Designing a minibinder against arsenate reductase

The target is an arsenate reductase of the glutaredoxin family.

Target sequence: MTVLAKHKRQLLFIYSCESSFSKEMLAYASAVDKKLQIINICKEKISDTIWLEIAGMLNVTLGELFSPKHSNAEDVGDVTSFDETDWLKLINSKPSLLQVPIVVNADKALRIKEKTDMMNVLDN

Starting binder: SIRAQFLRRLRGAGQRAAALAGVASPEIVSILVNAVAVATSFDELEQIQEVVQEIAFAFLRDDKKETRRLKRKAQRLYEKVKRNS

Folding the sequences together gives this model.
């Protein structure tokens, strides 16, 4: 695994300063006794290789990483012809369109869509 | 050294208690941050961290009765730790 969270007790926590939901979930993650690697996608870039690994771990396409509420937004555009490179360019130019948070541990990733998803990550 | 190890744990416990500010009332956060500030043993830090985690899970479960109980537990723990300091 080439993702930053390689220790079994470590979490990679990807969130956005523009998402109040993801900031709330970060508070819960920060309150438990786990070692966090925190990435604020407002300020930090994740490499293309790591995004591909995250999508693979989630068993989704790169396009599926985007929030459904942005699926028909002008910012996403006509995506029917997007290849992998086009999705990566969009991620890098407009990371705020991603559905966050995303949590990664040593061997799996999880998208957090509601509070109860955090129980599955933190309790174990 | 043991002193350096204690200071690292104290700092970590303080950060975890302060993180509750994102979800818990200022009163609860204050109680736990103050308890960390006066702790003098690894055992006291461990007890505080357990309460911080219990509170985080109570908020995740939306369990208001449990959060009220844990606020009282946190206050009693703070008073106990303060007396020992």
């Amino acid at each position: 695994m080439t993702v930053l969270a390689k220790h079994k007790r470590q979490l990679l926590f990807i969130y956005s300063c523009e998402s109040s939901f993801s900031k709330e979930m970060l508070a819960y993650a920060s309150a438990v006794d786990k070692k966090l690697q925190i990435i604020n996608i407002c300020k930090e870039k994740i490499s293309d290789t790591i995004w591909l690994e995250i999508a693979g771990m989630l068993n989704v396409t790169l396009g599926e990483l985007f929030s459904p509420k942005h699926s028909n937004a002008e910012d996403v555009g006509d995506v029917t012809s997007f290849d992998e490179t086009d999705w990566l360019k969009l991620i890098n130019s407009k990371p705020s369109l991603l559905q966050v948070p995303i949590v990664v541990n040593a061997d799996k990733a999880l998208r957090i869509k509601e509070k109860t998803d955090m129980m599955n990550v933190l309790d174990n | 050294s043991i002193r350096a190890q204690f200071l690292r744990r104290l700092r970590g416990a303080g950060q975890r208690a302060a993180a509750l500010a994102g979800v818990a009332s200022p009163e609860i956060v204050s109680i736990l941050v103050n308890a960390v500030a006066v702790a003098t043993s690894f055992d006291e830090l461990e007890q505080i961290q357990e309460v911080v985690q219990e509170i985080a899970f109570a908020f995740l479960r939306d369990d208001k009765k449990e959060t009220r109980r844990l606020k009282r537990k946190a206050q009693r723990l703070y008073e106990k730790v303060k007396r020992n300091s």

Every structure and outcome here is a computer prediction, and none was measured in an experiment.

Round 1. The first swap is G to R at position 22, in the binder's first helix, where the glycine has no steady contact with the target. Predicted binding is much stronger, and this variant becomes the reference, the design that new swaps are made on and compared with. R22 lies against target K23 and E24. Elsewhere, binder Q49 gains a hydrogen bond to the backbone of target A31, while binder F57 loses touch with target V32. Replacing a flexible glycine with a residue that can reach the target probably helps, even though the new positive charge sits close to that of K23.

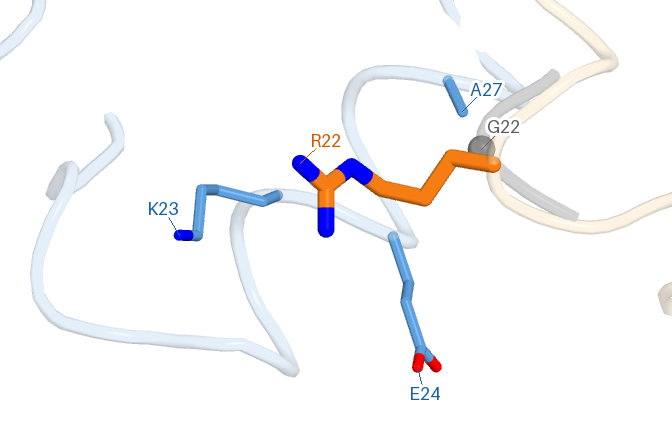
G to R at position 22, with the old residue in gray, the new side chain in orange and target K23, E24 and A27 in blue. Here and below, any dashes link polar atoms that lie close in one sampled model; some don't hold up in repeat predictions, and the text doesn't count them.

Round 2. Two swaps come together in the first helix: R to N at position 16 and A to M at position 19. R16 rests on target A31 and forms a salt bridge with D33, while A19 sits against target S30 and A31. The predicted effect is strongly negative, so the reference stays. The binder can no longer be placed reliably on the target. Asparagine cannot supply the salt bridge, and methionine may be too large for alanine's spot, but either swap or both could be responsible.

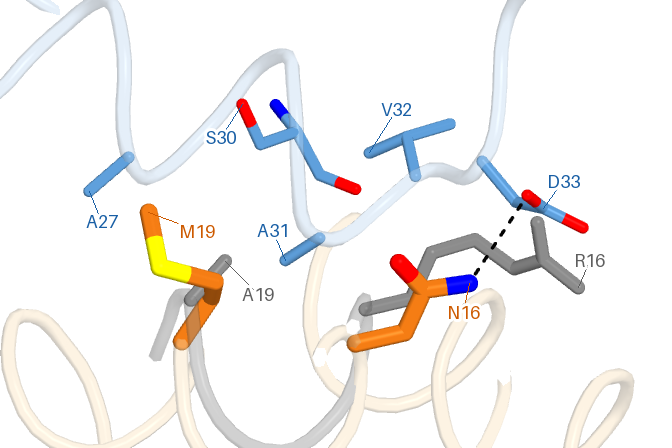
R to N at position 16 and A to M at position 19, with target S30, A31 and D33.

Round 3. This round pairs R to Q at position 16 with R to K at position 22. In the reference, R16 meets target A31 and D33, and R22 meets target K23 and E24. Predicted binding is weaker, and neither swap is kept. Q16 still touches A31 and hydrogen bonds to its backbone, but the salt bridge is gone, and K22 shifts to target A27. Binder V23 loses its contact with A27, and binder Q49 its hydrogen bond. The missing charge pair is a plausible cause, though this round cannot separate the two swaps.

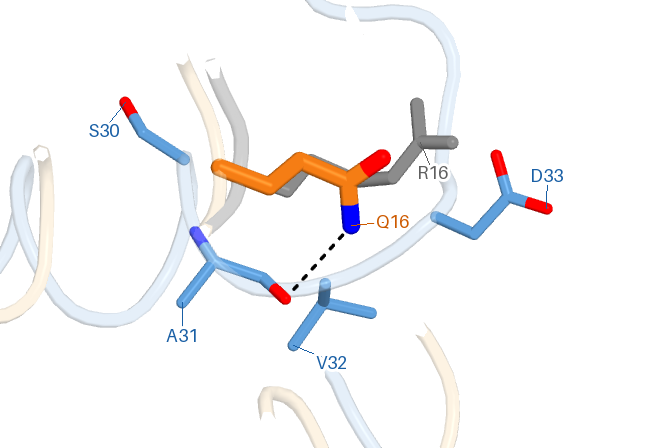
R to Q at position 16, beside target S30, A31, V32 and D33.

Round 4. In the binder's third helix, the swap is L to E at position 60. The leucine nestles among target Y28, K115, M118 and M119. The change is computed to be highly unfavorable and is dropped. No dependable bound arrangement emerges. An aromatic ring and two methionines make a largely greasy site, where burying a carboxylate probably costs more than the nearby lysine can repay.

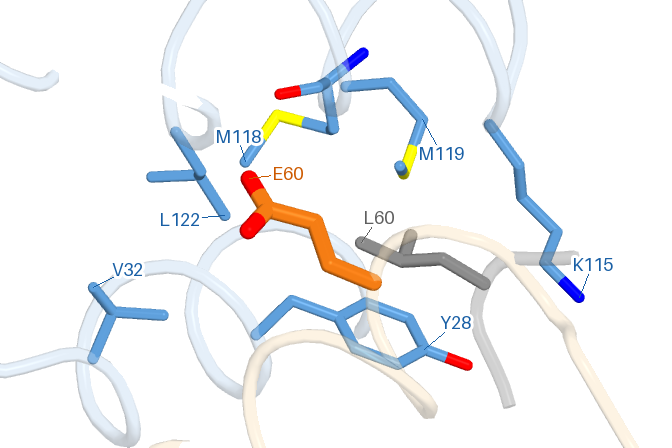
L to E at position 60, overlaid on the reference pose among target Y28, K115, M118 and M119.

Round 5. Next door comes F to L at position 59. The phenylalanine leans on target Y28, and its backbone hydrogen bonds to target K115. The predicted effect is positive, so L59 joins R22 in the reference. Leucine keeps both interactions, so the contacts alone do not explain the gain. It may simply fit against the tyrosine more comfortably than a rigid ring does.

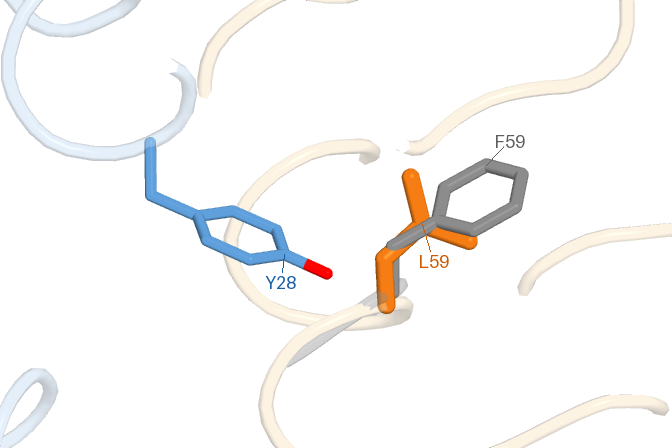
F to L at position 59, next to target Y28.

Round 6. The swap is Q to Y at position 53, where the third helix touches target V32. Predicted binding is far weaker, and the glutamine stays. The variant's placement is too uncertain for its contacts to be read. The bulky ring may be hard to accommodate in the interface as it stands in this design.

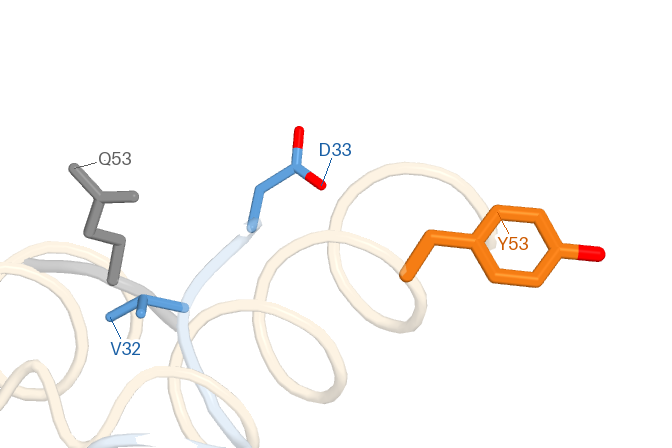
Q to Y at position 53, overlaid on the reference pose near target V32 and D33.

Round 7. Two third-helix residues change: F to K at position 57 and L to Y at position 59. F57 lies against target L122 and D123, while L59 touches target Y28 and bonds through its backbone to K115. Together they are computed to be very unfavorable, and the reference holds. K57 reaches target M119 and L122 and forms a salt bridge with D123, and Y59 keeps the leucine's interactions. Binder L60 also picks up L122, but binder V23 and R61 lose target A27 and M119, respectively. A new salt bridge evidently does not guarantee improvement. The cost could come from the charge at 57, the larger ring at 59 or both.

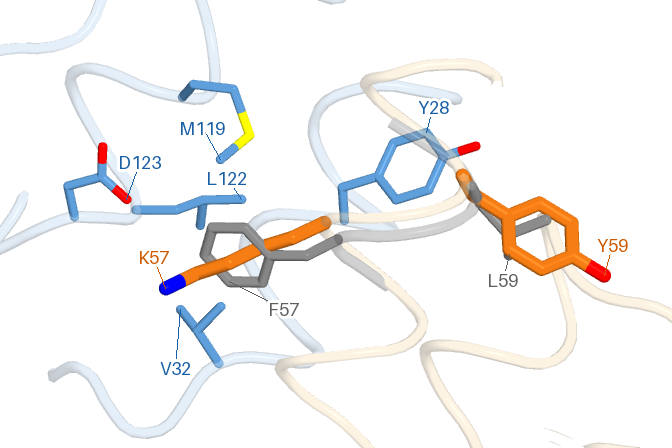
F to K at position 57 and L to Y at position 59, with target Y28, M119, L122 and D123.

Round 8. Now the residue that meets target Y28 and K115 changes alone, with L to V at position 59. The predicted effect is large and negative, so leucine remains. Valine preserves the Y28 contact and the backbone hydrogen bond, but binder D62 loses its salt bridge with K115. Valine is shorter, branches close to the backbone and suits helices less well, so it may disturb the end of this helix and the loop carrying D62.

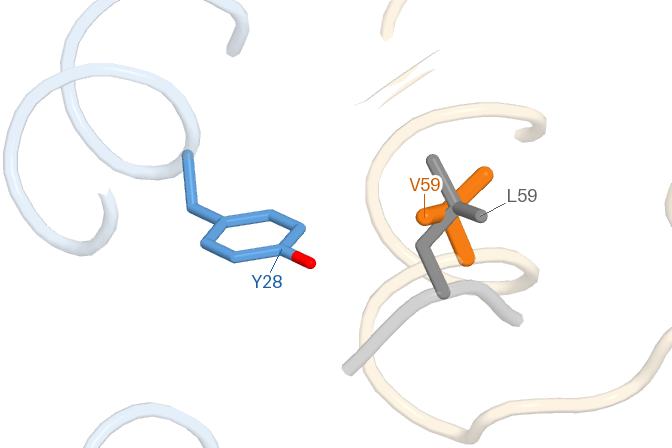
L to V at position 59, beside target Y28.

Round 9. Back in the first helix, R to P at position 22 replaces the side chain lying along target K23 and E24. Predicted binding is about the same, and the reference keeps arginine. Proline touches target A27 instead. Since proline is uncharged and usually a poor helix former, the gain in round 1 is unlikely to rest on arginine's charge or its liking for helices. Some side-chain contact, or a backbone less flexible than glycine's, may be enough.

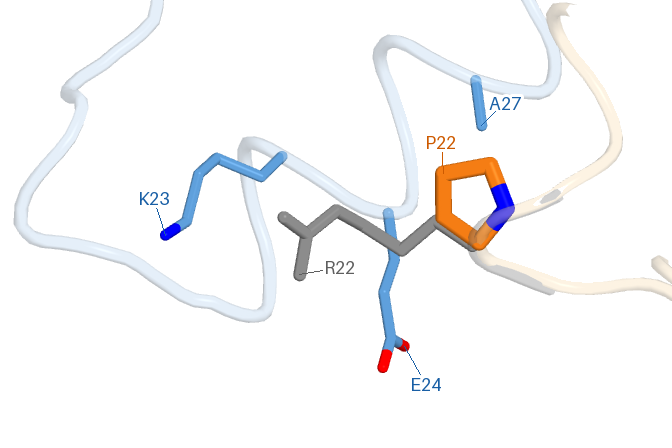
R to P at position 22, with target K23, E24 and A27.

Round 10. The swap is L to F at position 60, the residue surrounded by target Y28, K115, M118 and M119. Predicted binding is much weaker, and the swap is discarded. The prediction fails to settle on a trustworthy complex. Phenylalanine is hydrophobic yet fares badly, as glutamate does, which suggests that this site selects for size and shape as well as greasiness.

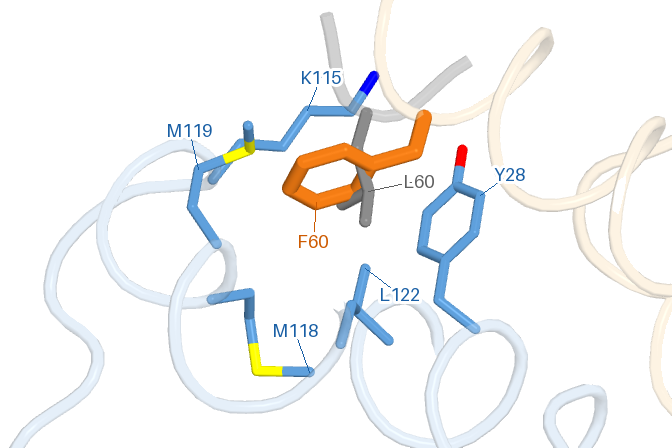
L to F at position 60, among target Y28, K115, M118, M119 and L122.

Round 11. This round combines Q to T at position 53 with A to V at position 56, a turn apart on the third helix. Q53 rests on target V32, while A56 only grazes target Y28 and A31. The pair is computed to be favorable, and both swaps enter the reference. V56 sits against Y28 and V32, T53 has just a faint contact with V32, and binder Q49 now reaches target D33. Valine plausibly fills hydrophobic space that alanine leaves open, although this round alone cannot divide the credit.

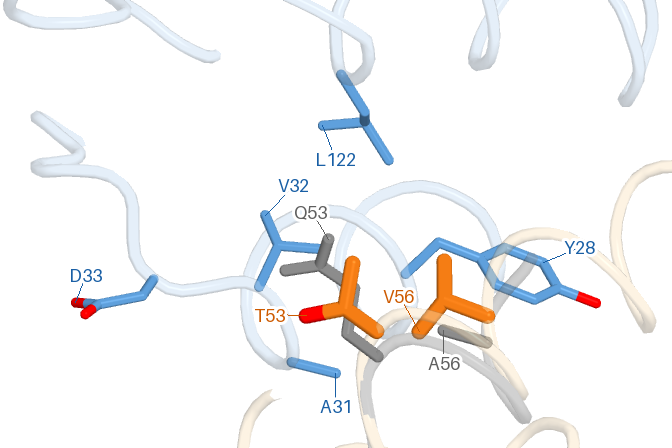
Q to T at position 53 and A to V at position 56, with target Y28, A31, V32 and D33.

Round 12. The swap is T to Y at position 53, where threonine only brushes target V32. The predicted effect is neutral, so T53 stays. Tyrosine makes fuller contact with V32 for no evident benefit. The comparison with round 6 is useful, because the two tyrosine variants differ only at position 56, and the one with valine fares much better. V56 therefore seems to steady the interface enough to accept a ring at 53.

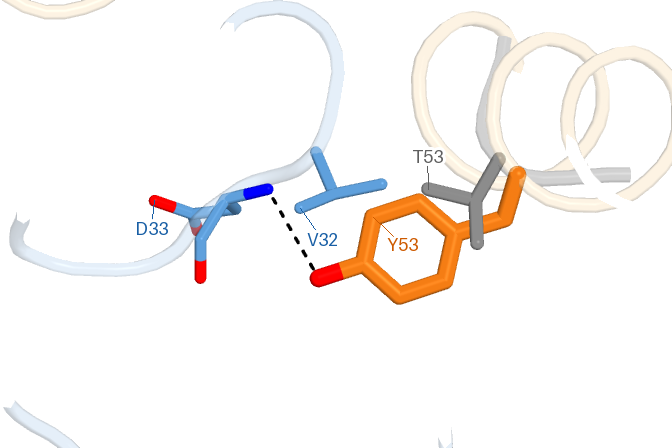
T to Y at position 53, near target V32 and D33.

Round 13. In the loop after the third helix, D to E at position 62 lengthens the side chain that forms a salt bridge with target K115. Predicted binding is essentially unchanged, and aspartate is retained. Glutamate makes the same bridge, probably because the loop and the long lysine can adjust to an extra carbon.

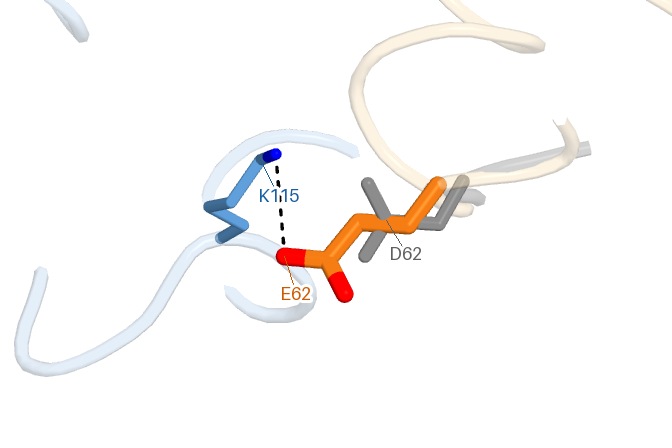
D to E at position 62, beside target K115.

Round 14. The swap is F to H at position 57, whose ring now lies against target M119, L122 and D123. It is computed to make little difference, and the reference keeps phenylalanine. Histidine gives up that packing and hydrogen bonds to D123. The two kinds of interaction may roughly balance at a spot where hydrophobic and acidic target residues meet.

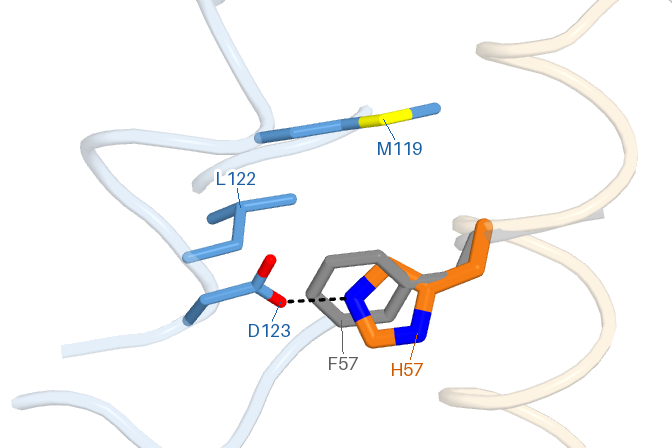
F to H at position 57, with target M119, L122 and D123.

Round 15. Here the swap is R to M at position 16. The arginine runs along target A31, V32 and D33, pairing its charge with D33. The predicted effect is sharply negative, and R16 stays. The variant has no reliable position on the target. Methionine is long and flexible but uncharged, so the result points to the salt bridge as an important part of what arginine provides. That reading also fits rounds 2 and 3.

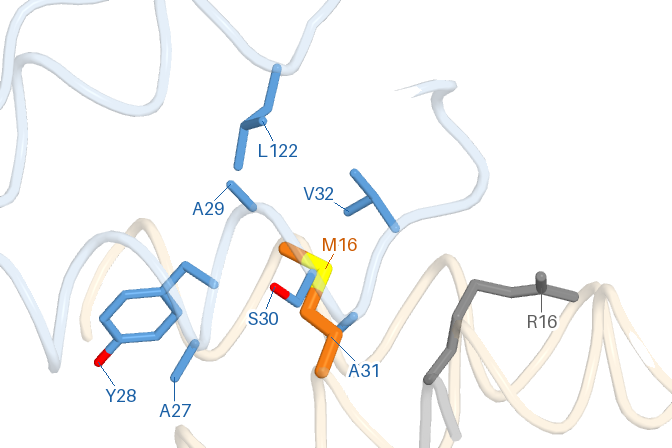
R to M at position 16, overlaid on the reference pose near target S30, A31 and V32.

Round 16. The swap is R to K at position 22, where arginine contacts target K23 and E24. Predicted binding holds about level, leaving the reference as it is. Lysine only skims target K23 and A27, another sign that arginine's particular contacts are dispensable here. It also suggests that the loss in round 3 comes mainly from position 16, although the surrounding design has since changed.

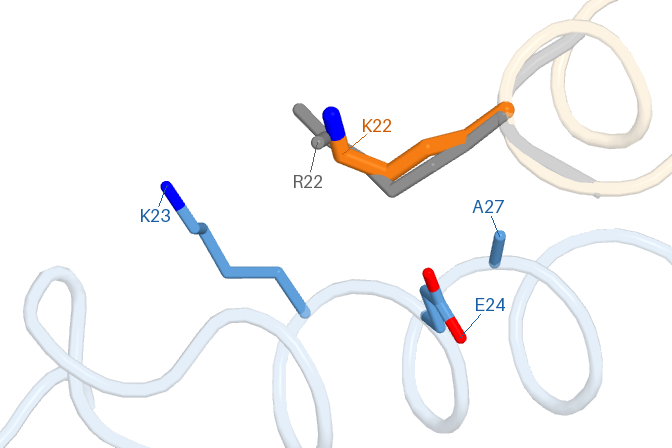
R to K at position 22, with target K23, E24 and A27.

The best design overall is the reference set in round 11. It carries G to R at position 22, Q to T at position 53, A to V at position 56 and F to L at position 59. Its predicted binding is much stronger than that of the starting binder, and its interface is modelled with confidence.

Final binder: SIRAQFLRRLRGAGQRAAALARVASPEIVSILVNAVAVATSFDELEQIQEVVTEIVFALLRDDKKETRRLKRKAQRLYEKVKRNS

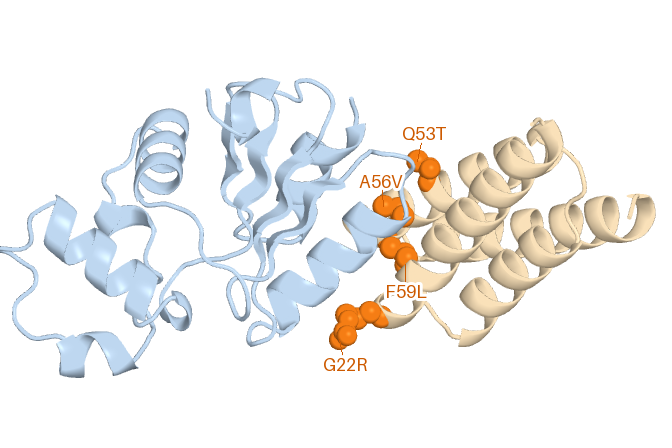
The whole final complex, with the target in pale blue, the binder in pale orange and the side chains that differ from the start as orange spheres.

The predictions favor a binder that lays two helices across target residues 23 to 33 and 115 to 123, with closely fitted aliphatic side chains around target Y28. Binder position 60 does best with leucine, and both a charged glutamate and a larger phenylalanine are very costly. At 59, leucine outperforms phenylalanine and valine. Valine is favored at 56, against target Y28 and V32, and with it in place position 53 accepts either threonine or tyrosine. Binder A19, L20, V23 and V52 add nonpolar contacts, though none is tested on its own.

Around this core, the predictions favor arginine at binder position 16, opposite target D33, and accept either acidic residue at 62, opposite target K115. Position 22 does well with arginine, lysine or proline, and position 57 with phenylalanine or histidine. The choices to avoid for predicted binding are glycine at 22, an uncharged replacement at 16, tyrosine at 53 while 56 is alanine, lysine at 57 together with tyrosine at 59, and changes to the shape or polarity of the leucines at 59 and 60.